Shaping a nanobody against a GNAT family acetyltransferase

This site, on a GNAT family acetyltransferase from Actinomycetes, poses a mixed chemical problem. A strand edge offers backbone hydrogen bonds, while the neighbouring helix sets greasy side chains beside charged glutamates, which are costly to shield from water. All structures and binding outcomes here come from computation rather than measurement.

Target sequence: MHLEMTLIDSAAQSARWVQKPFGNTRGFNPNWWVGSAKSPAVWCSVTDAAMGEVARAQVKTRSLVGVAYPTRRVPVGGATEIHLLEVREDLRRGCRGIGRAVVAMLEEAFPGPLLALSLDATSDGFWRRLGWNEHDHEDAAGRRAEGARPPANLFESVRS

Starting nanobody: QVKLQESGGGLVQPGESLTLSCAVSVRNFIARGMGWYRQAPGKQREMVASITIYGFPIYLDSVKGRFTVSRDNTKNTVKLQMNSLKPEDTAIYYCNAAINIDGRRGQYWGQGTQVTVSS

Structure prediction before any mutation:
């Protein structure tokens, strides 16, 4: 596995009426990787020498994610968030470790702790297997007491 | 202590090449990630190229295909081969290394080397 990541600054794309930071590779969510992104974000494309484009990510360097998560360790003044992360559909099974390798590469590209919101049990499992620190939303206990669906879990990269 | 020393900057014409090198002086510690950032006047510092301890490179899109990052783990050195240089590449280039010391990961920076590409 010979991965290479390319960082595509969304500001370089902002003058266009159509935002296409990525090529035409099949197996990625058609609604995530096309459109007009005007906020500060870095789009990441990951390629393998044999398999082509294998993963995509969007990183927001001034995210307010985590404000509602009182146990987070990220300093005040904004956060670096892995907002979107997707491994190509046909590569998600088979224990290839692409998602883990991509997160490790993102940790190199963006100094400081990273944050990710996890929207379901499958992505919870992914972040837990990476050993990231898990944080509850401040409203989680109240929602559980009311029988409502709890808010998303926040995961924070482990920095020594 | 940890010292990072860049070399290889200079003044060149568009289309020419330069090789930047950075030696990381640290004993008994492994540099995890090493790479290059740049800062042009009036702009924020930006990552240009980085390489993981396992040799996986990360590139800014505008330099992909023109720049190549490499590392030598036995010498704790990182190099940036810059081909087809453009005036837009003019900046101070900084070496960066992530080093785990006493169970803590630190980010360490060189003093910078000027690269000027003038028509």
């Amino acid at each position: 596995m010979h991965l290479e990541m390319t960082l595509i600054d969304s500001a370089a794309q902002s003058a266009r009426w159509v935002q296409k930071p990525f090529g035409n590779t099949r197996g990625f969510n058609p609604n995530w990787w096309v459109g007009s992104a005007k906020s500060p974000a870095v789009w990441c494309s990951v390629t393998d020498a044999a398999m082509g484009e294998v993963a995509r990510a969007q990183v927001k360097t001034r995210s307010l994610v985590g404000v509602a998560y009182p146990t987070r360790r990220v300093p005040v003044g904004g956060a670096t968030e892995i907002h979107l992360l997707e491994v190509r559909e046909d590569l998600r099974r088979g224990c290839r470790g692409i998602g883990r390798a991509v997160v490790a590469m993102l940790e190199e590209a963006f100094p400081g702790p990273l944050l990710a919101l996890s929207l379901d049990a499958t992505s919870d499992g992914f972040w837990r297997r990476l050993g990231w620190n898990e944080h509850d939303h401040e409203d989680a206990a109240g929602r559980r007491a009311e029988g409502a669906r709890p808010p998303a879990n926040l995961f924070e990269s482990v920095r020594s | 202590q940890v010292k990072l020393q860049e070399s290889g900057g200079g003044l060149v014409q568009p289309g020419e090449s330069l090789t930047l090198s950075c030696a990381v002086s640290v004993r008994n510690f492994i540099a995890r990630g090493m790479g290059w950032y740049r800062q042009a006047p009036g702009k924020q510092r930006e990552m240009v190229a980085s390489i993981t301890i396992y040799g996986f490179p990360i590139y800014l899109d505008s330099v992909k295909g023109r720049f190549t990052v490499s590392r030598d783990n036995t010498k704790n050195t990182v190099k940036l081969q810059m081909n087809s240089l453009k005036p837009e590449d003019t900046a101070i280039y900084y070496c960066n290394a992530a080093i785990n010391i006493d169970g803590r990961r630190g980010q360490y920076w060189g003093q910078g080397t000027q690269v000027t590409v003038s028509s």

Numbering is sequential along each chain, and residues belong to the nanobody unless marked as the target's. Initially, Pro57, Tyr59 and Asp61 pair with the target strand, Thr52, Phe56 and Ile58 rest against target Met105, and Arg105 forms a salt bridge with target Glu108. Each mutant is made from the incumbent, the best design so far.

1. Q: How does the p.Tyr59Val, p.Arg104Tyr, p.Arg105Ser mutant bind compared with the starting design? A: It is predicted to bind far more weakly. No reliable pose emerges. Removing the Arg105 salt bridge and the Tyr59 ring beside target Glu4 may both contribute.

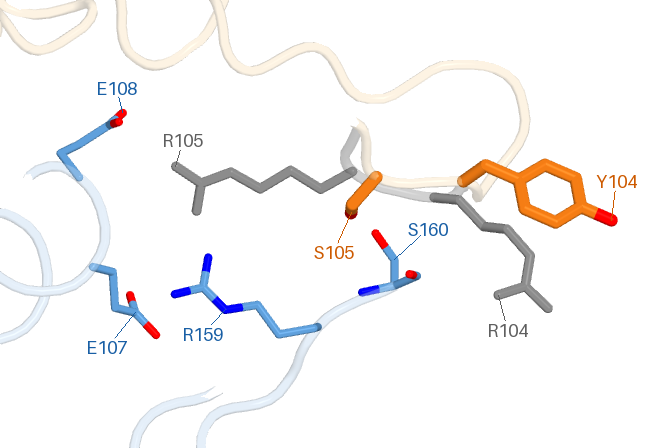
Mutations p.Arg105Ser and p.Arg104Tyr are overlaid on the earlier pose near target Glu108 and Ser160, with old side chains gray, new ones orange and target residues blue. Each close-up shows one of several predicted models, with close polar atoms joined by dashes; the text goes by what most predictions agree on, which may be fewer bonds.

2. Q: Would p.Phe56Tyr, p.Asn100Asp and p.Gly103Tyr compromise the nanobody's hold? A: Yes, severely, by prediction. The mutant cannot be placed with confidence. A hydroxyl may suit Phe56's greasy neighbours, target Met1, Leu3 and Met105, poorly, though the other mutations could also matter.

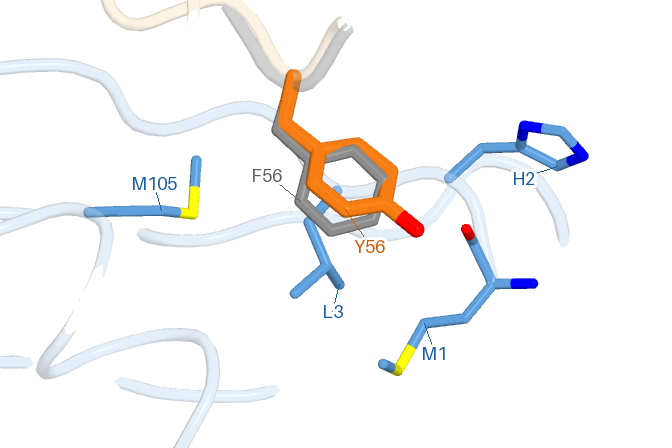
Mutation p.Phe56Tyr is overlaid on the earlier pose beside target Met1, Leu3 and Met105.

3. Q: What is the net effect of p.Gly33Ile and p.Pro57Arg? A: A large predicted loss in binding. Both original residues hydrogen-bond through their backbones, Gly33 to target Glu108 and Pro57 to target Met5. Without a trustworthy new pose, the cause stays open.

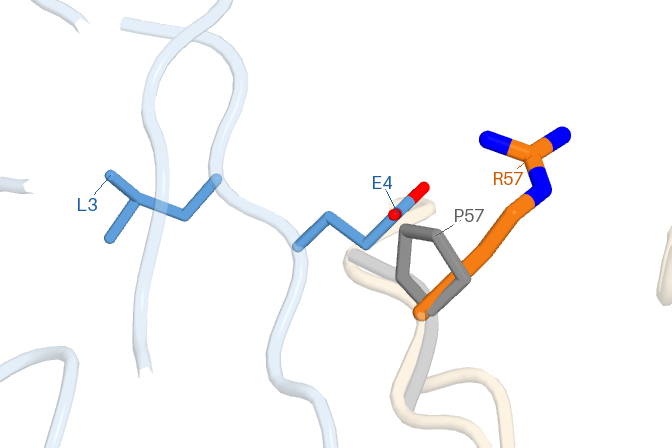
Mutation p.Pro57Arg is overlaid on the earlier pose beside target Leu3 and Glu4.

4. Q: How does the p.Thr52Leu, p.Pro57Arg mutant compare? A: It is predicted to bind far more tightly and becomes the incumbent. Leu52 keeps threonine's contact with target Met105 and also reaches target Ala104 and Glu108. Arg57, which has the backbone NH that proline lacks, adds a backbone bond with target Leu3. Framework residues Tyr37 and Met47 also engage the helix. Broader packing and longer strand pairing plausibly share the credit.

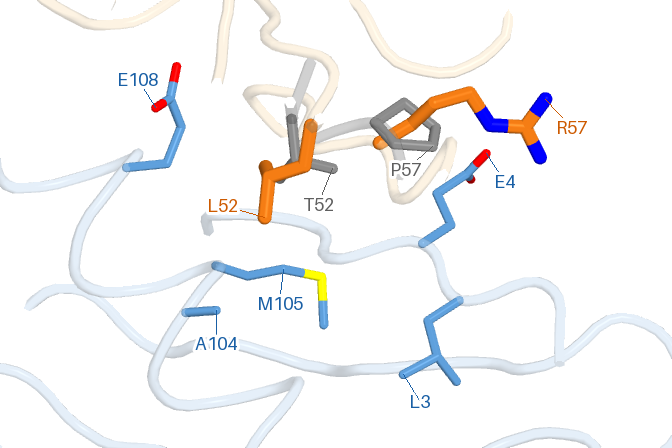
Mutations p.Pro57Arg and p.Thr52Leu appear with target Leu3, Ala104, Met105 and Glu108.

5. Q: Would p.Gly33Ile and p.Ile99Phe loosen the hold? A: Yes, it is expected to loosen greatly. Gly33 only grazes target Glu108, Ile99 has no lasting contact, and the mutant's placement is uncertain. Isoleucine at 33 again accompanies a large loss, so its branching may disturb the loop.

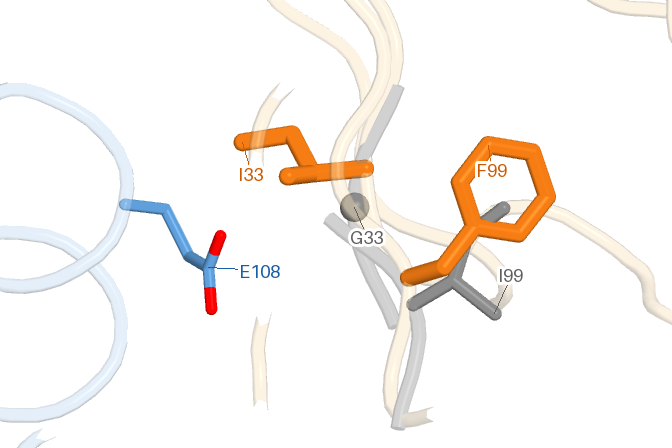
Mutations p.Gly33Ile and p.Ile99Phe appear with target Glu108.

6. Q: What is the net effect of p.Gly33Arg, p.Phe56Tyr and p.Arg104Glu? A: A net loss in predicted binding. Arg33 and Arg32 gain salt bridges to target Glu108, but residue 56 leaves target Met1, residue 104 leaves target Ser160, and Tyr37 and Met47 shed contacts. The new charge pairs apparently cannot compensate.

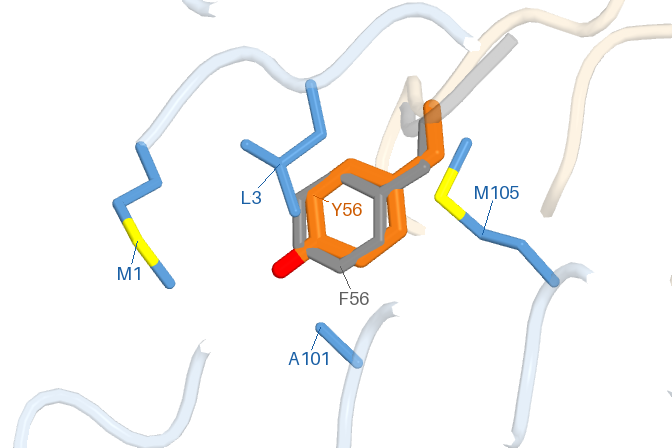
Mutation p.Phe56Tyr appears with target Met1, Leu3, Ala101 and Met105.

7. Q: How does the p.Met34Leu, p.Ser50Val, p.Tyr59Asn mutant bind? A: More weakly than the incumbent, as modelled. Valine lacks the hydroxyl of Ser50, and that position's hydrogen bond to target Glu108 disappears, as does Tyr37's. Asn59 preserves strand pairing and bonds to target Glu4, suggesting that the damage lies along the helix.

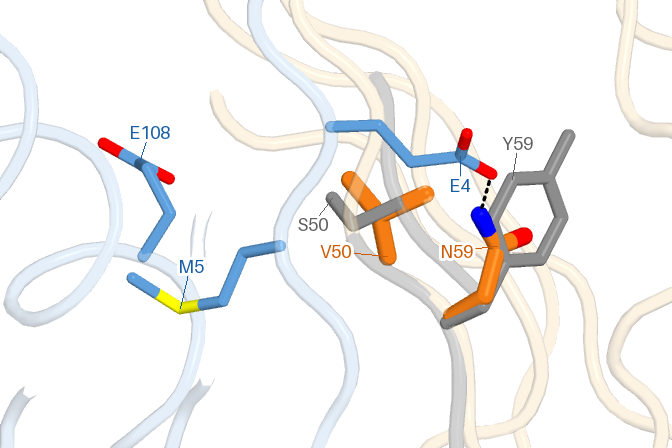
Mutations p.Tyr59Asn and p.Ser50Val appear with target Glu4, Met5 and Glu108.

8. Q: Would p.Leu52Thr and p.Phe56Ser compromise the hold? A: Yes, a weaker hold is predicted. Thr52 retains only target Glu108, and Ser56 only target Met105. These smaller, more polar side chains probably leave too much hydrophobic surface uncovered.

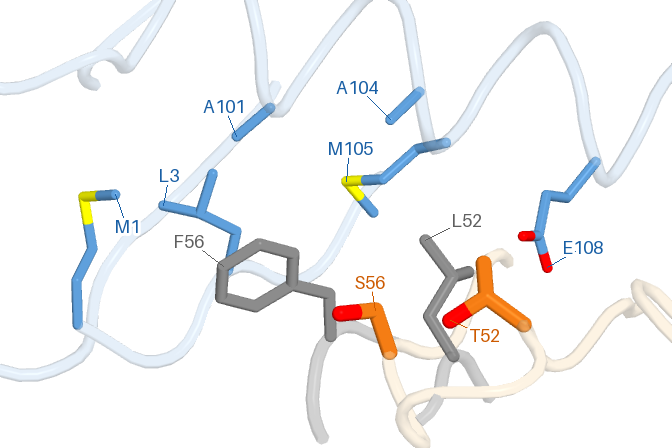
Mutations p.Phe56Ser and p.Leu52Thr appear with target Leu3, Ala104, Met105 and Glu108.

9. Q: What do p.Tyr59Arg, p.Gly103Phe and p.Arg104Asp do on balance? A: They bring a computed loss in binding. Arg59 adds a salt bridge to target Glu4 and a hydrogen bond to target Thr6, but Lys64 lets go of that threonine and residue 104 loosens from target Ser160. Arginine may merely displace an existing partner.

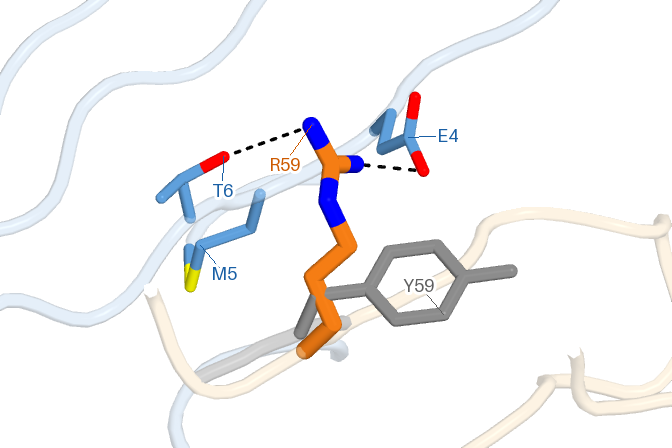
Mutation p.Tyr59Arg appears with target Glu4, Met5 and Thr6.

10. Q: How does the p.Ser50Val, p.Leu52Gly, p.Tyr59Lys mutant compare? A: It is predicted to bind far more weakly. Glycine gives up all of Leu52's helix packing, Val50 forfeits the hydrogen bond to target Glu108, and Phe56 leaves target Met1 and Leu3. A salt bridge from Lys59 to target Glu4 seems a poor substitute.

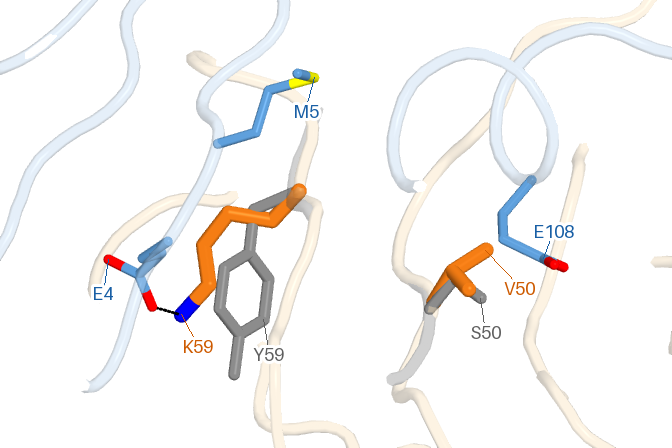
Mutations p.Tyr59Lys and p.Ser50Val appear with target Glu4, Met5 and Glu108.

11. Q: Would p.Leu52Gln, p.Tyr59Val and p.Arg105Tyr weaken the hold? A: Yes, by a wide predicted margin. No dependable pose results. Glutamine brings polarity where leucine meets target Ala104 and Met105, and tyrosine cannot reproduce Arg105's current salt bridge to target Glu107. Either could hurt, as could losing Tyr59.

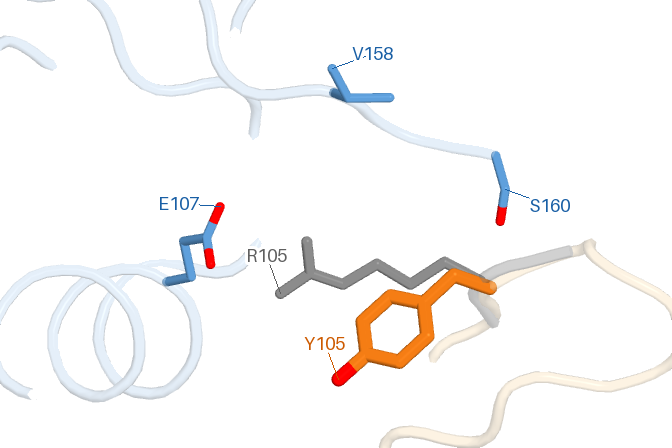
Mutation p.Arg105Tyr is overlaid on the earlier pose near target Glu107, Val158 and Ser160.

12. Q: What is the net effect of p.Phe56Leu, p.Ile58Phe and p.Arg104Asp? A: A large loss in modelled binding. The incumbent's Ile58 touches target Met5 and Leu7 on the strand and target Met105, Glu108 and Ala109 on the helix. A rigid ring may not fit there, although the new pose is too uncertain to tell.

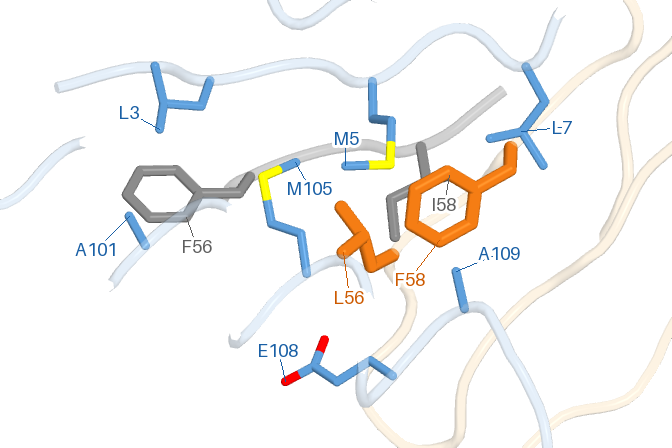
Mutations p.Ile58Phe and p.Phe56Leu appear with target Leu3, Met5, Leu7 and Met105.

13. Q: How does the p.Leu52Phe, p.Tyr59Met, p.Arg104Leu mutant bind? A: Far more weakly than the incumbent, by prediction. Although larger, Phe52 loses target Ala104 and Met105, while Tyr37 and Ser50 lose their bonds to target Glu108. Met59 keeps the strand contacts, and Leu104 leaves target Ser160. Shape at 52 seems to matter alongside greasiness.

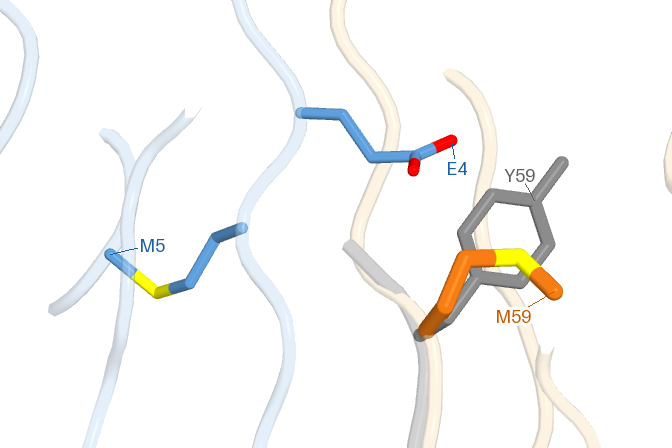
Mutation p.Tyr59Met appears with target Glu4 and Met5.

14. Q: Would p.Arg57Leu, p.Tyr59Asn and p.Gly103Pro compromise the hold? A: Yes, a much looser hold is expected. No convincing pose emerges. Arg57 and Tyr59 pair with the target strand through backbone atoms that their replacements also have, so those bonds do not explain the loss.

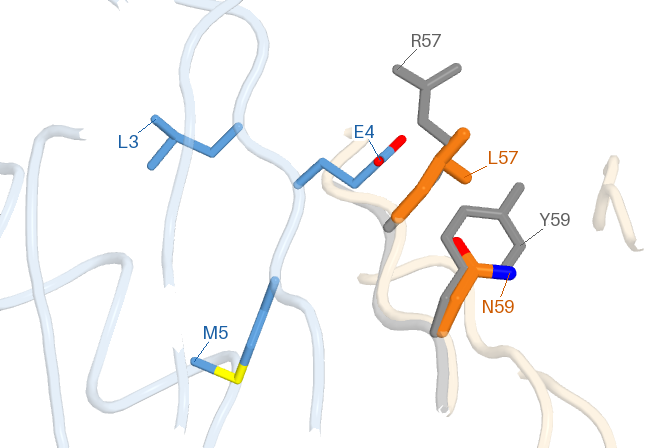
Mutations p.Tyr59Asn and p.Arg57Leu are overlaid on the earlier pose beside target Leu3, Glu4 and Met5.

15. Q: What is the net effect of p.Tyr54Asn, p.Arg104Glu and p.Gly106Arg? A: A net gain in predicted binding, making this the incumbent. Positions 54 and 106 have no persistent target contact before or after, and Glu104 only brushes target Ser160, where arginine rested. Tyr37 gains a bond to the backbone of target Ala109 and Phe56 reaches target His2, so the benefit may be indirect.

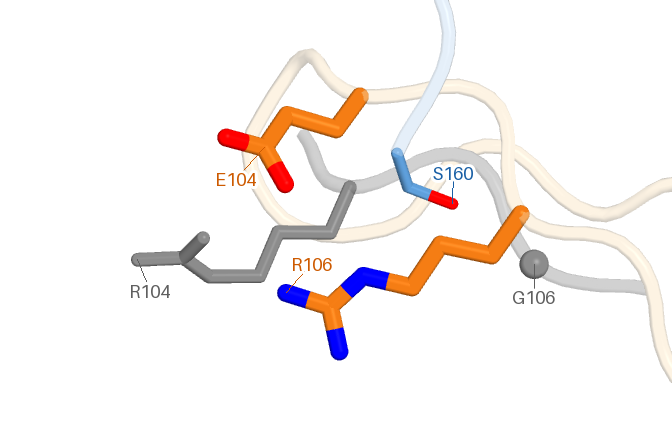
Mutations p.Arg104Glu and p.Gly106Arg appear with target Ser160.

16. Q: How does the p.Ile30Thr, p.Gly33Met, p.Gln107Asp mutant compare? A: It is predicted to bind about as well as the incumbent, which stays. Met33 and Arg32 engage target Glu108, but Ser50 loses its bond there and residue 107 leaves target Pro111. Position 30 remains out of contact. Gains and losses appear to cancel.

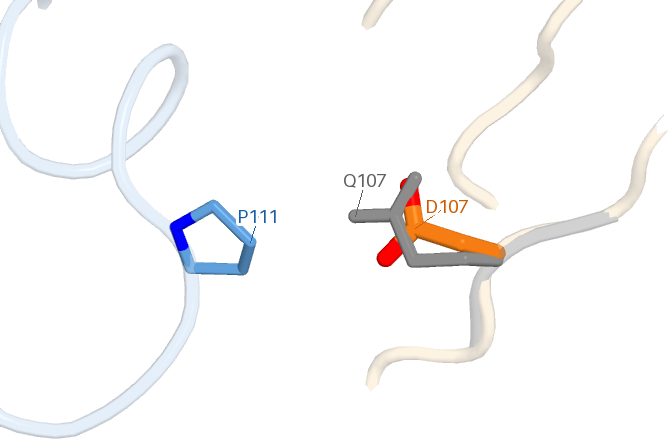
Mutation p.Gln107Asp appears near target Pro111, with the old binder overlaid on the new pose.

The best design is mutant 15, carrying p.Thr52Leu, p.Tyr54Asn, p.Pro57Arg, p.Arg104Glu and p.Gly106Arg. Its interface is confidently modelled, and it is predicted to bind far better than the start.

Final sequence: QVKLQESGGGLVQPGESLTLSCAVSVRNFIARGMGWYRQAPGKQREMVASILINGFRIYLDSVKGRFTVSRDNTKNTVKLQMNSLKPEDTAIYYCNAAINIDGERRQYWGQGTQVTVSS

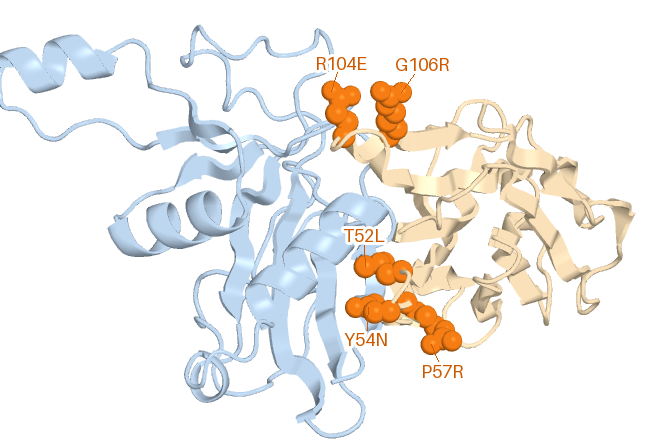
The final complex shows the target in pale blue and the binder in pale orange, with side chains that differ from the start as orange spheres.

The predictions favor a binder that pairs its backbone at 57, 59 and 61 with target Leu3, Met5 and Leu7, and surrounds target Met105 with well-fitted hydrophobic side chains: Leu52, Phe56 and Ile58. Around this core they favor hydroxyls, with Ser50 bonding to target Glu108 and Tyr37 to the helix backbone, and the positive charges of Lys64 and Arg105 facing target Glu4 and Glu108.

Because every mutant combines mutations, single-position lessons remain inferences. The predictions argue against isoleucine at 33, valine at 50, tiny, polar or aromatic residues at 52, and the replacements tried for Phe56, Ile58, Tyr59 and Arg105. They also disfavor adding salt bridges at the expense of existing packing and hydrogen bonds.